The target is large ribosomal subunit protein uL23m from Oomycota, possibly a single domain of it.

Target sequence: MVWNRLKFPNMAITFMGKNARTRLRDNQYVFRVEPNYTKHEIKEYLTKVYNLPVVKVNTMNYEGKFKRAFRGKYVYKEKDFKKAIVTVKE

Starting nanobody, numbered sequentially along the chain: QVQLVESGGGLVRTGGSLRLSCAASGSDSRILLAKWYRQAPGLQREWIATINSKGETFYASSVEGRFTGSRENEETVYLYLNNLEPEDTAVYYCEVIIYRDMRRYWGQGTQVTVSS

Structure prediction before any mutation:
Amino acid sequence: MVWNRLKFPNMAITFMGKNARTRLRDNQYVFRVEPNYTKHEIKEYLTKVYNLPVVKVNTMNYEGKFKRAFRGKYVYKEKDFKKAIVTVKE
Amino acid sequence: QVQLVESGGGLVRTGGSLRLSCAASGSDSRILLAKWYRQAPGLQREWIATINSKGETFYASSVEGRFTGSRENEETVYLYLNNLEPEDTAVYYCEVIIYRDMRRYWGQGTQVTVSS
């Protein structure tokens, strides 16, 4: 049934907390997601699966950092990610 | 501190049924969201079902029509496994998101074995 079907029923999304440093209000939540998800897909997922009354989603992409391992013998790049600032109805 | 206990696994014959249980305990352990996964030996962990706070359910196509998730109360969810086949043999895991802290908690898994 189309009404109950999600495009991404198992979206990898992690709650990061409320970040007071960004002057977020009590009704805003920060999540981390894969960069390929749009704000509209994130809103749909959180509304239907988390049952959150989402008003809007603002997103920011972050590039993964380069790191060294084994005393600098190897260099690797951490995964890119997207932060989503999710505003919910008060 | 939240603790998650999975149960209900076991050995069953083809065509049989089982009920898996996932119960959260601790101070303020109300479940916002529960997900069921399974992992067969040598395979990647597979998402199979999600149960949200309203008791609405979402399924992977591999199990839709045979498995049914339900919410008993705010701290306990079930997964009913029906018409089991040997390919359903796996360790079944419950992941929950708790209302109070929005954190993920995993159980240790429960073994389901389906014999021919």

The structures and outcomes that follow all come from computation, and none has been measured in an experiment.

What happens with S53L, in the binder's CDR2?

Result: Predicted affinity is lower. The parent's Ser53 hydrogen-bonds to target Asn51. Leucine is larger and has no hydroxyl to offer that amide, which may be why the mutant has no reliable docked position.

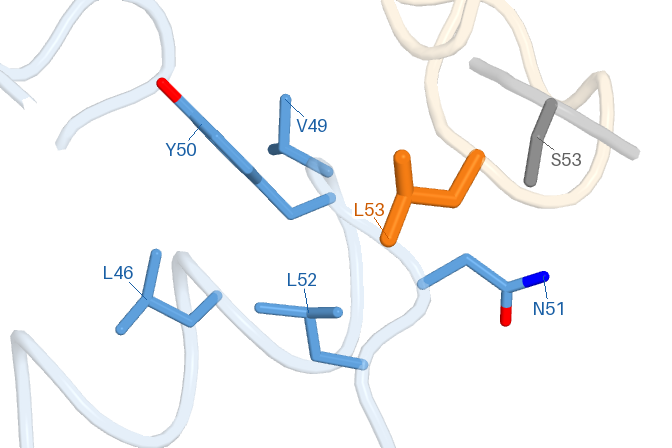
S53L overlaid on the parent's pose near target Val49, Tyr50 and Asn51, with the old side chain gray, the new one orange and target residues blue. Dashes in these pictures mark polar contacts in a single prediction; a bond that most other predictions lack is treated as absent in the text.

How do L32A and K35L fare together in CDR1?

Result: The pair is predicted to impair binding, and the model cannot place the mutant confidently. Binder Leu32 rests against target Tyr50, while Lys35 hydrogen-bonds to target Asn10 and Tyr45. Alanine offers less surface and leucine cannot make those bonds, so either edit could be responsible.

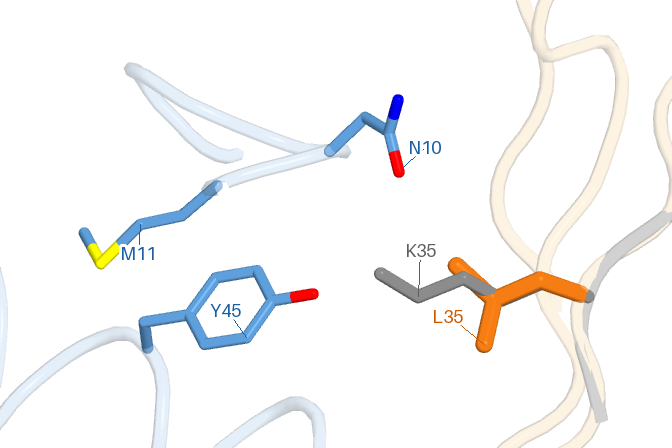
K35L on the parent's pose, beside target Asn10, Met11 and Tyr45.

What does D101W do in CDR3?

Result: Predicted affinity is essentially unchanged. Tryptophan, like the aspartate before it, only grazes target Phe15. Elsewhere, binder Glu64 gains a salt bridge to target Arg5 and binder Met102 meets target Leu52, without net benefit. The starting design remains the parent.

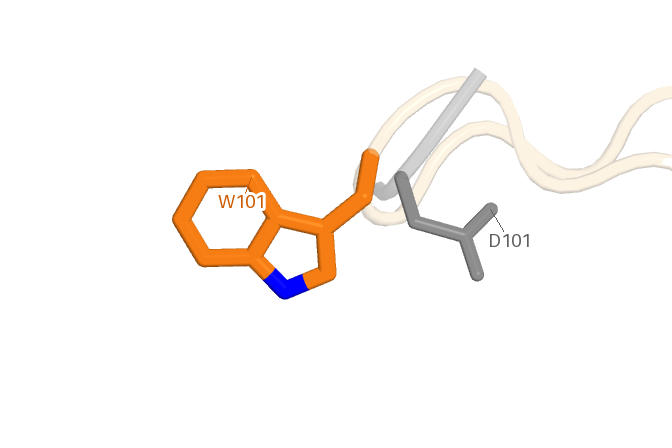
D101W, with no target residue near enough to draw.

What about L32F with K35R?

Result: This mutant is predicted to bind worse, and its placement is uncertain. Phenylalanine puts a rigid ring where Leu32 met target Tyr50. Arginine keeps the charge of Lys35, but its broader tip may fit poorly between target Asn10 and Tyr45. The two effects cannot be separated.

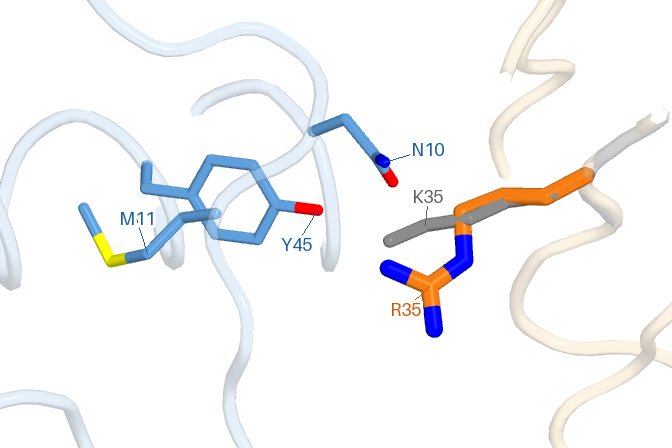
K35R superimposed on the parent's pose, with target Asn10, Met11 and Tyr45.

How does the binder respond to L33F in CDR1 and N52D in CDR2?

Result: These edits are expected to reduce affinity, and no dependable pose emerges. The parent's Leu33 lies against target Val49 and Tyr50, where a ring may be too bulky. Its Asn52 hydrogen-bonds to the backbone of target Lys48, and aspartate lacks the amide hydrogens a backbone carbonyl would need.

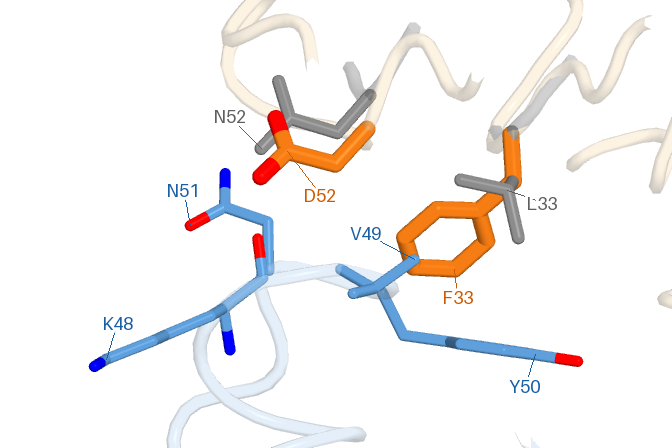
L33F and N52D on the parent's pose, near target Lys48, Val49 and Tyr50.

What comes of L32R together with Y99F in CDR3?

Result: Predicted affinity is higher, and this mutant becomes the parent. Binder Arg32 still leans on target Tyr50, as leucine did, and adds a hydrogen bond to its backbone. Arginine suits such a spot, having a greasy stem and a polar tip. Position 99 makes no lasting target contact before or after, which points toward Arg32, although neither edit is tried alone.

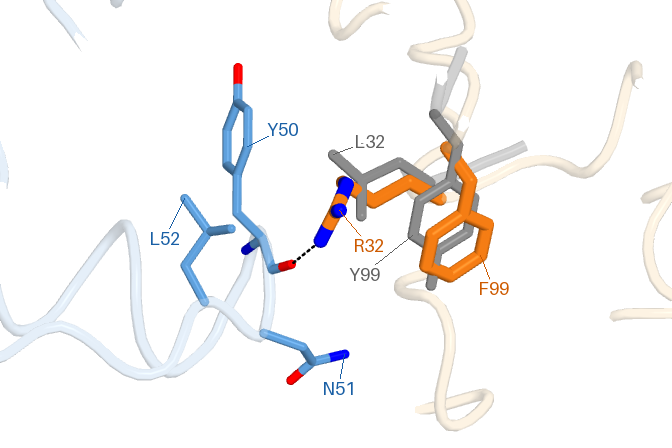
L32R and Y99F, with target Tyr50, Asn51 and Leu52.

What is the effect of N52T alone?

Result: The mutant is less likely to bind, by the model. Binder Asn52 hydrogen-bonds to the backbone of target Lys48 and touches Val49. The shorter threonine does neither, and meets target Tyr50 in a different pose. In this parent, the asparagine may help hold the binder's orientation.

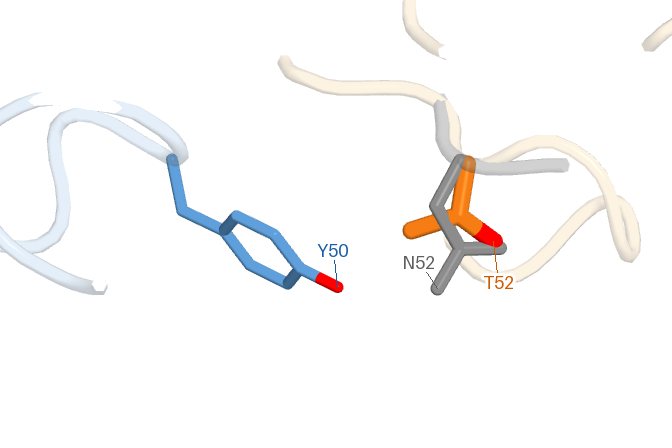
N52T near target Tyr50, with the parent laid onto the mutant's pose.

And L33N?

Result: This edit is predicted to improve binding and is carried forward. Binder Asn33 touches target Val49 and Tyr50 just as leucine did, so the visible changes lie nearby. Binder Lys35 trades its hydrogen bond to target Asn10 for one to the Met11 backbone. Binder Thr50 now bonds to the backbone of target Pro9 and contacts Val49. A slightly smaller, polar side chain may let these neighbours settle closer.

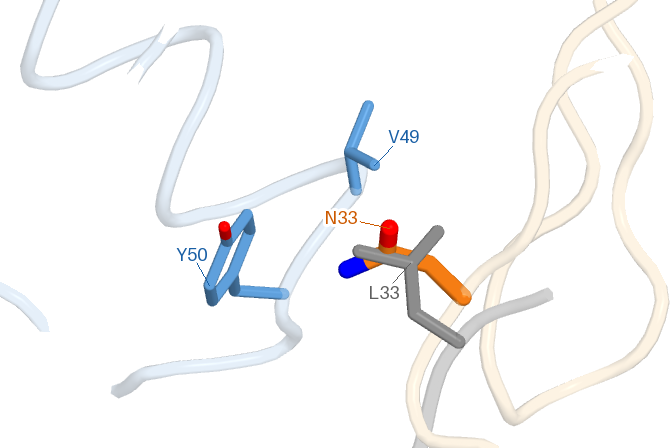
L33N beside target Val49 and Tyr50.

Where do R32Y and the CDR2 edit T50V lead?

Result: Predicted affinity is much lower, with no trustworthy pose. Tyrosine replaces the flexible arginine that bonds to the backbone of target Tyr50. Valine mimics the shape of binder Thr50 but lacks a hydroxyl for the backbone of target Pro9. Either loss could matter.

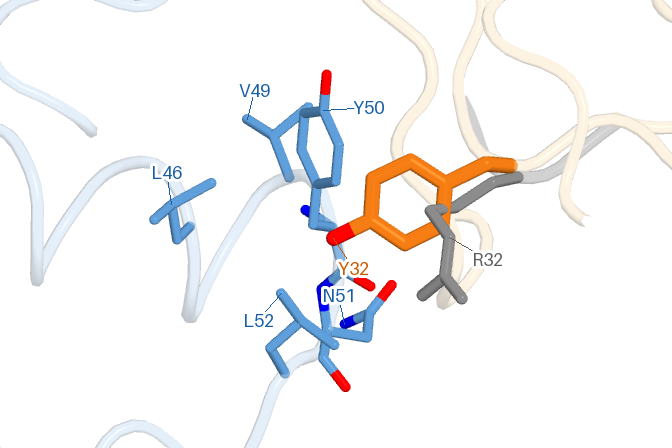
R32Y overlaid on the parent's pose, near target Val49, Tyr50 and Asn51.

What if R32L is combined with N52D?

Result: The combination is expected to reduce affinity sharply, and the model finds no convincing complex. Leucine cannot make the bond from Arg32 to the target Tyr50 backbone, and aspartate probably forfeits the bond from Asn52 to the Lys48 backbone. Both edits remove hydrogen-bond donors facing the end of a target helix, where carbonyls are often exposed.

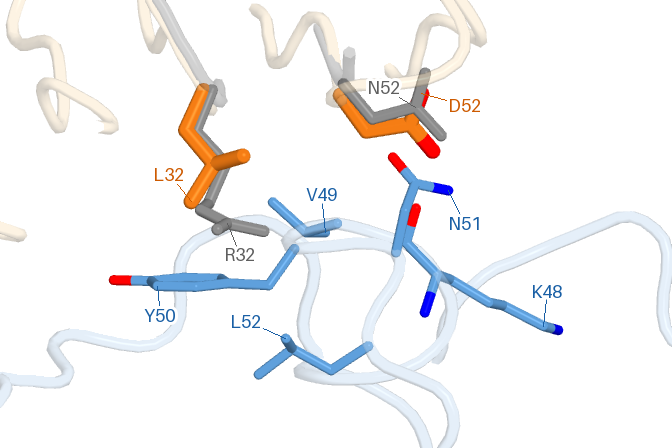
R32L and N52D on the parent's pose, with target Lys48, Val49 and Tyr50.

How does K54L, in CDR2, turn out?

Result: The mutant is predicted to bind far worse and cannot be docked with confidence. Binder Lys54 only brushes target Asn51, so the contacts do not explain a loss this large.

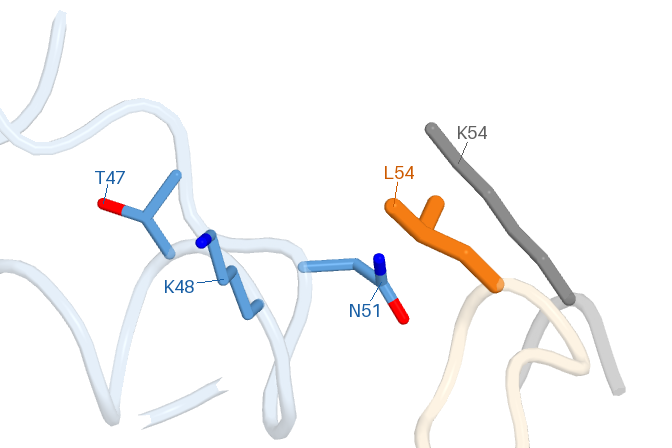
K54L superimposed on the parent's pose, near target Thr47, Lys48 and Asn51.

What follows from N33V plus M102V in CDR3?

Result: Binding is much less likely, by the model, and the pose is uncertain. Binder Met102 reaches an aromatic cluster of target Phe15, Tyr29, Phe31 and Tyr50, which valine may be too short to fill. The other valine brings a branched, nonpolar group to where Asn33 meets target Val49 and Tyr50, and may share the blame.

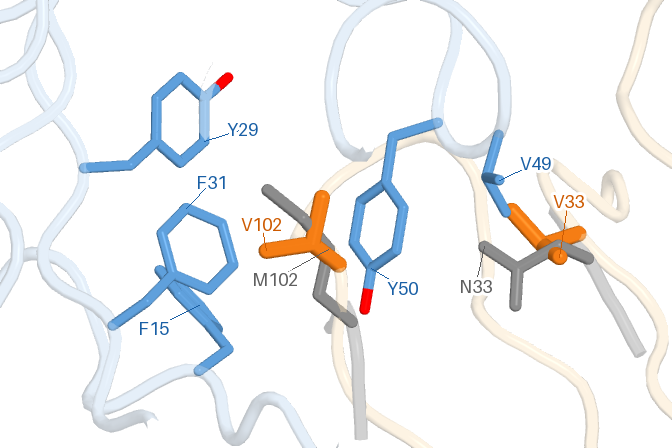
M102V and N33V, with target Phe15, Tyr29, Phe31, Val49 and Tyr50.

What do F58Q in CDR2 and I97Q in CDR3 do?

Result: They are predicted to impair binding severely, leaving no reliable pose. Binder Phe58 covers target Leu6 and Pro9, and Ile97 sits against target Tyr50. Both contacts are hydrophobic, so polar glutamine is plausibly a poor substitute at one site or both.

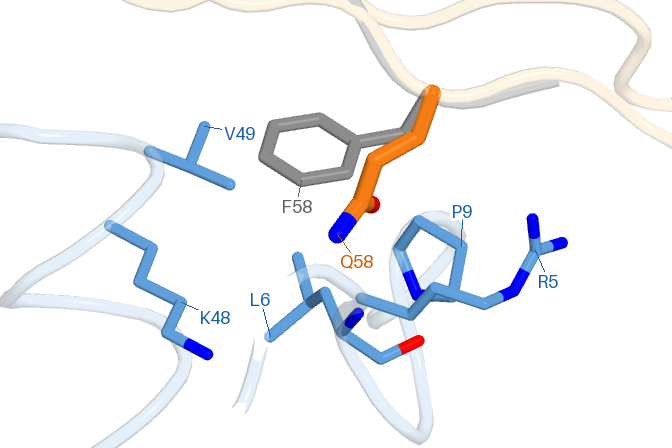
F58Q on the parent's pose, near target Arg5, Leu6 and Pro9.

How about N33F with N52S?

Result: Predicted affinity is far lower, and the binder's placement is unresolved. Phenylalanine may again crowd target Val49 and Tyr50. Serine may be too short to replace the bond from binder Asn52 to the target Lys48 backbone.

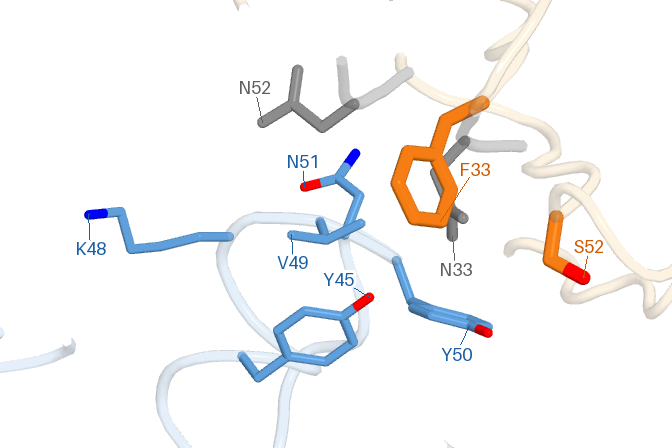
N33F and N52S, with target Lys48, Val49 and Tyr50.

What happens when N33H accompanies R104K in CDR3?

Result: This mutant is predicted to bind much worse. Binder His33 still touches target Val49 and Tyr50. Lys104 keeps arginine's hydrogen bond to the backbone of target Ile13 but loses the one to Thr14. Binder Tyr37 gains a bond to target Asn10, while binder Thr50 and Phe58 lose their hold on target Pro9. The larger ring at position 33 may unseat these neighbours, though R104K could also contribute.

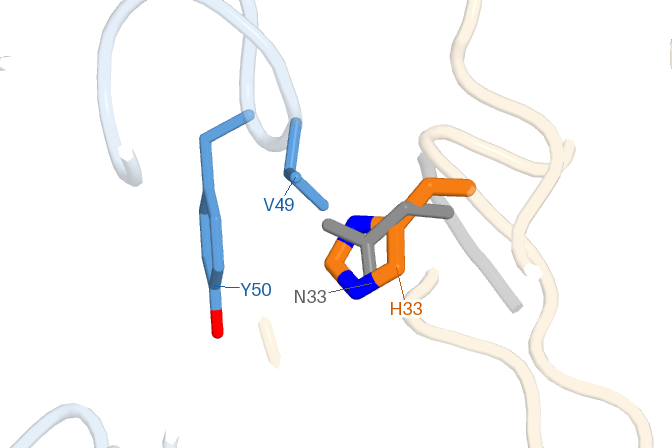
N33H beside target Val49 and Tyr50.

What does N52T do in the current parent, together with T57V in CDR2?

Result: The pair is expected to enhance affinity, giving a new parent. Binder Thr52 gives up asparagine's hydrogen bond and nestles against target Lys48 and Val49. Next door, binder Ser53 gains hydrogen bonds to the backbone of target Val49 and Tyr50, one through its own main chain. Position 57 has no persistent target contact in either form. Since N52T alone lowered predicted affinity earlier, its effect seems to depend on context, perhaps Asn33 or Val57.

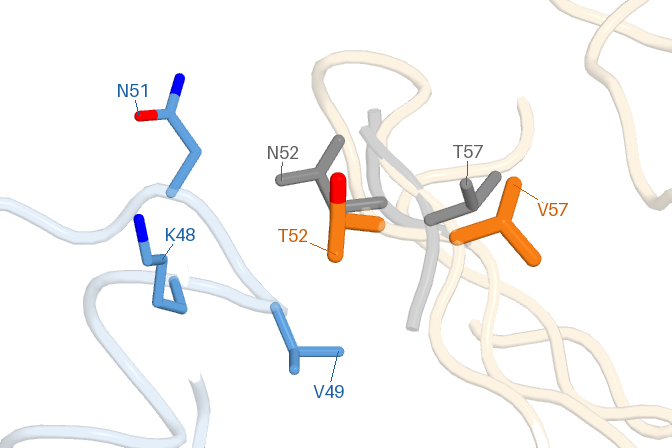
N52T and T57V, with target Lys48, Val49 and Asn51.

How do M102I and R104N compare with the parent?

Result: Predicted affinity is about the same, so the parent stays. Binder Ile102 reaches the same aromatic cluster as methionine. Asn104 hydrogen-bonds to the backbone of target Ile13 and Phe15, and touches Thr14 where arginine bonded to it. Meanwhile, binder Thr52 loses contact with target Lys48, and Ser53 exchanges its side-chain bonds to the target backbone for packing against Tyr50. Gains and losses may cancel.

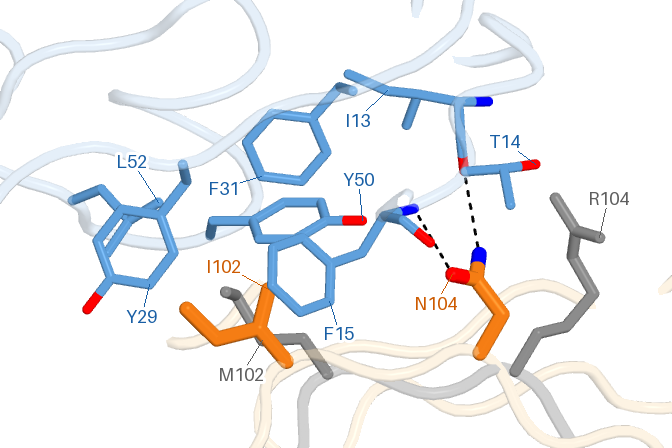
M102I and R104N, with target Ile13, Thr14, Phe15, Tyr29, Phe31 and Tyr50.

What comes of R32F with D101W?

Result: The mutant is far less likely to bind, by the model, and has no credible pose. Phenylalanine cannot supply the bond from binder Arg32 to the target Tyr50 backbone. Asp101 only skims target Phe15, and D101W alone made little difference in an earlier parent, so R32F is the likelier cause.

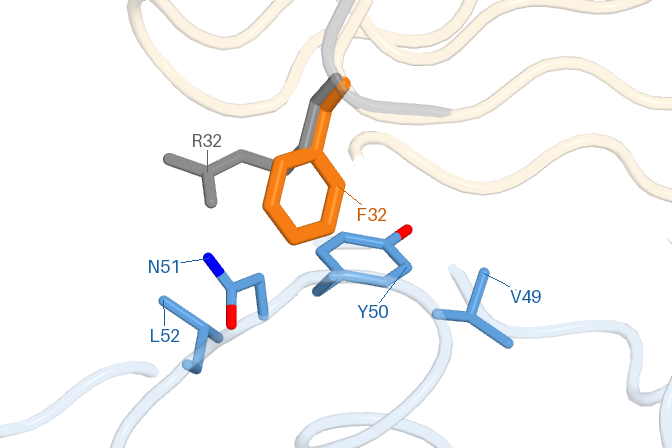
R32F overlaid on the parent's pose, near target Val49, Tyr50 and Asn51.

The best design overall carries L32R, L33N, N52T, T57V and Y99F. It is predicted to bind far better than the starting nanobody, with a confidently modelled interface.

Final sequence: QVQLVESGGGLVRTGGSLRLSCAASGSDSRIRNAKWYRQAPGLQREWIATITSKGEVFYASSVEGRFTGSRENEETVYLYLNNLEPEDTAVYYCEVIIFRDMRRYWGQGTQVTVSS

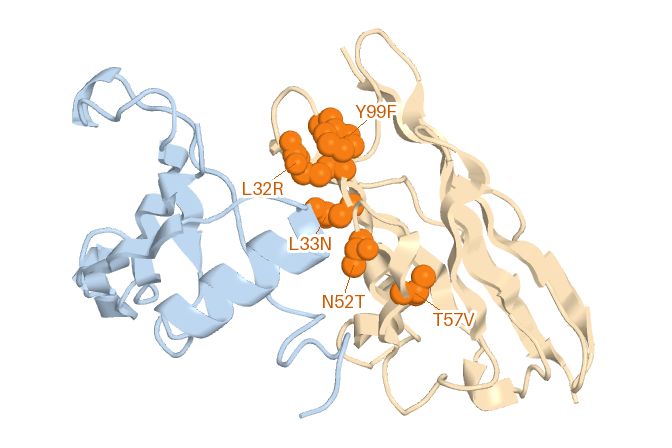
The final complex, with the target pale blue, the binder pale orange and the side chains changed from the start as orange spheres.

What does this target want from a binder?

The predictions favor a binder that both packs against the helix end at target Lys48 to Tyr50 and hydrogen-bonds to its backbone. In the binder, that means arginine at 32, a compact asparagine at 33 and serine at 53. Threonine at 52 is favored only in the company of Asn33 and Val57.

Along the target loop from Pro9 to Phe15, they favor polar partners: binder Lys35, Thr50 and Arg104, with asparagine tolerated at 104 alongside Ile102. Hydrophobic contact comes from binder Trp47 and Phe58 at target Pro9, Ile97 at target Tyr50, and methionine or isoleucine at 102 in the aromatic cluster.

The predictions disfavor leucine at binder positions 53 and 54. They also count against rings at 32 or 33, replacing Lys35 or Thr50, aspartate or serine at 52, valine at 33 or 102, and glutamine at 58 or 97, though these are all seen only in paired edits.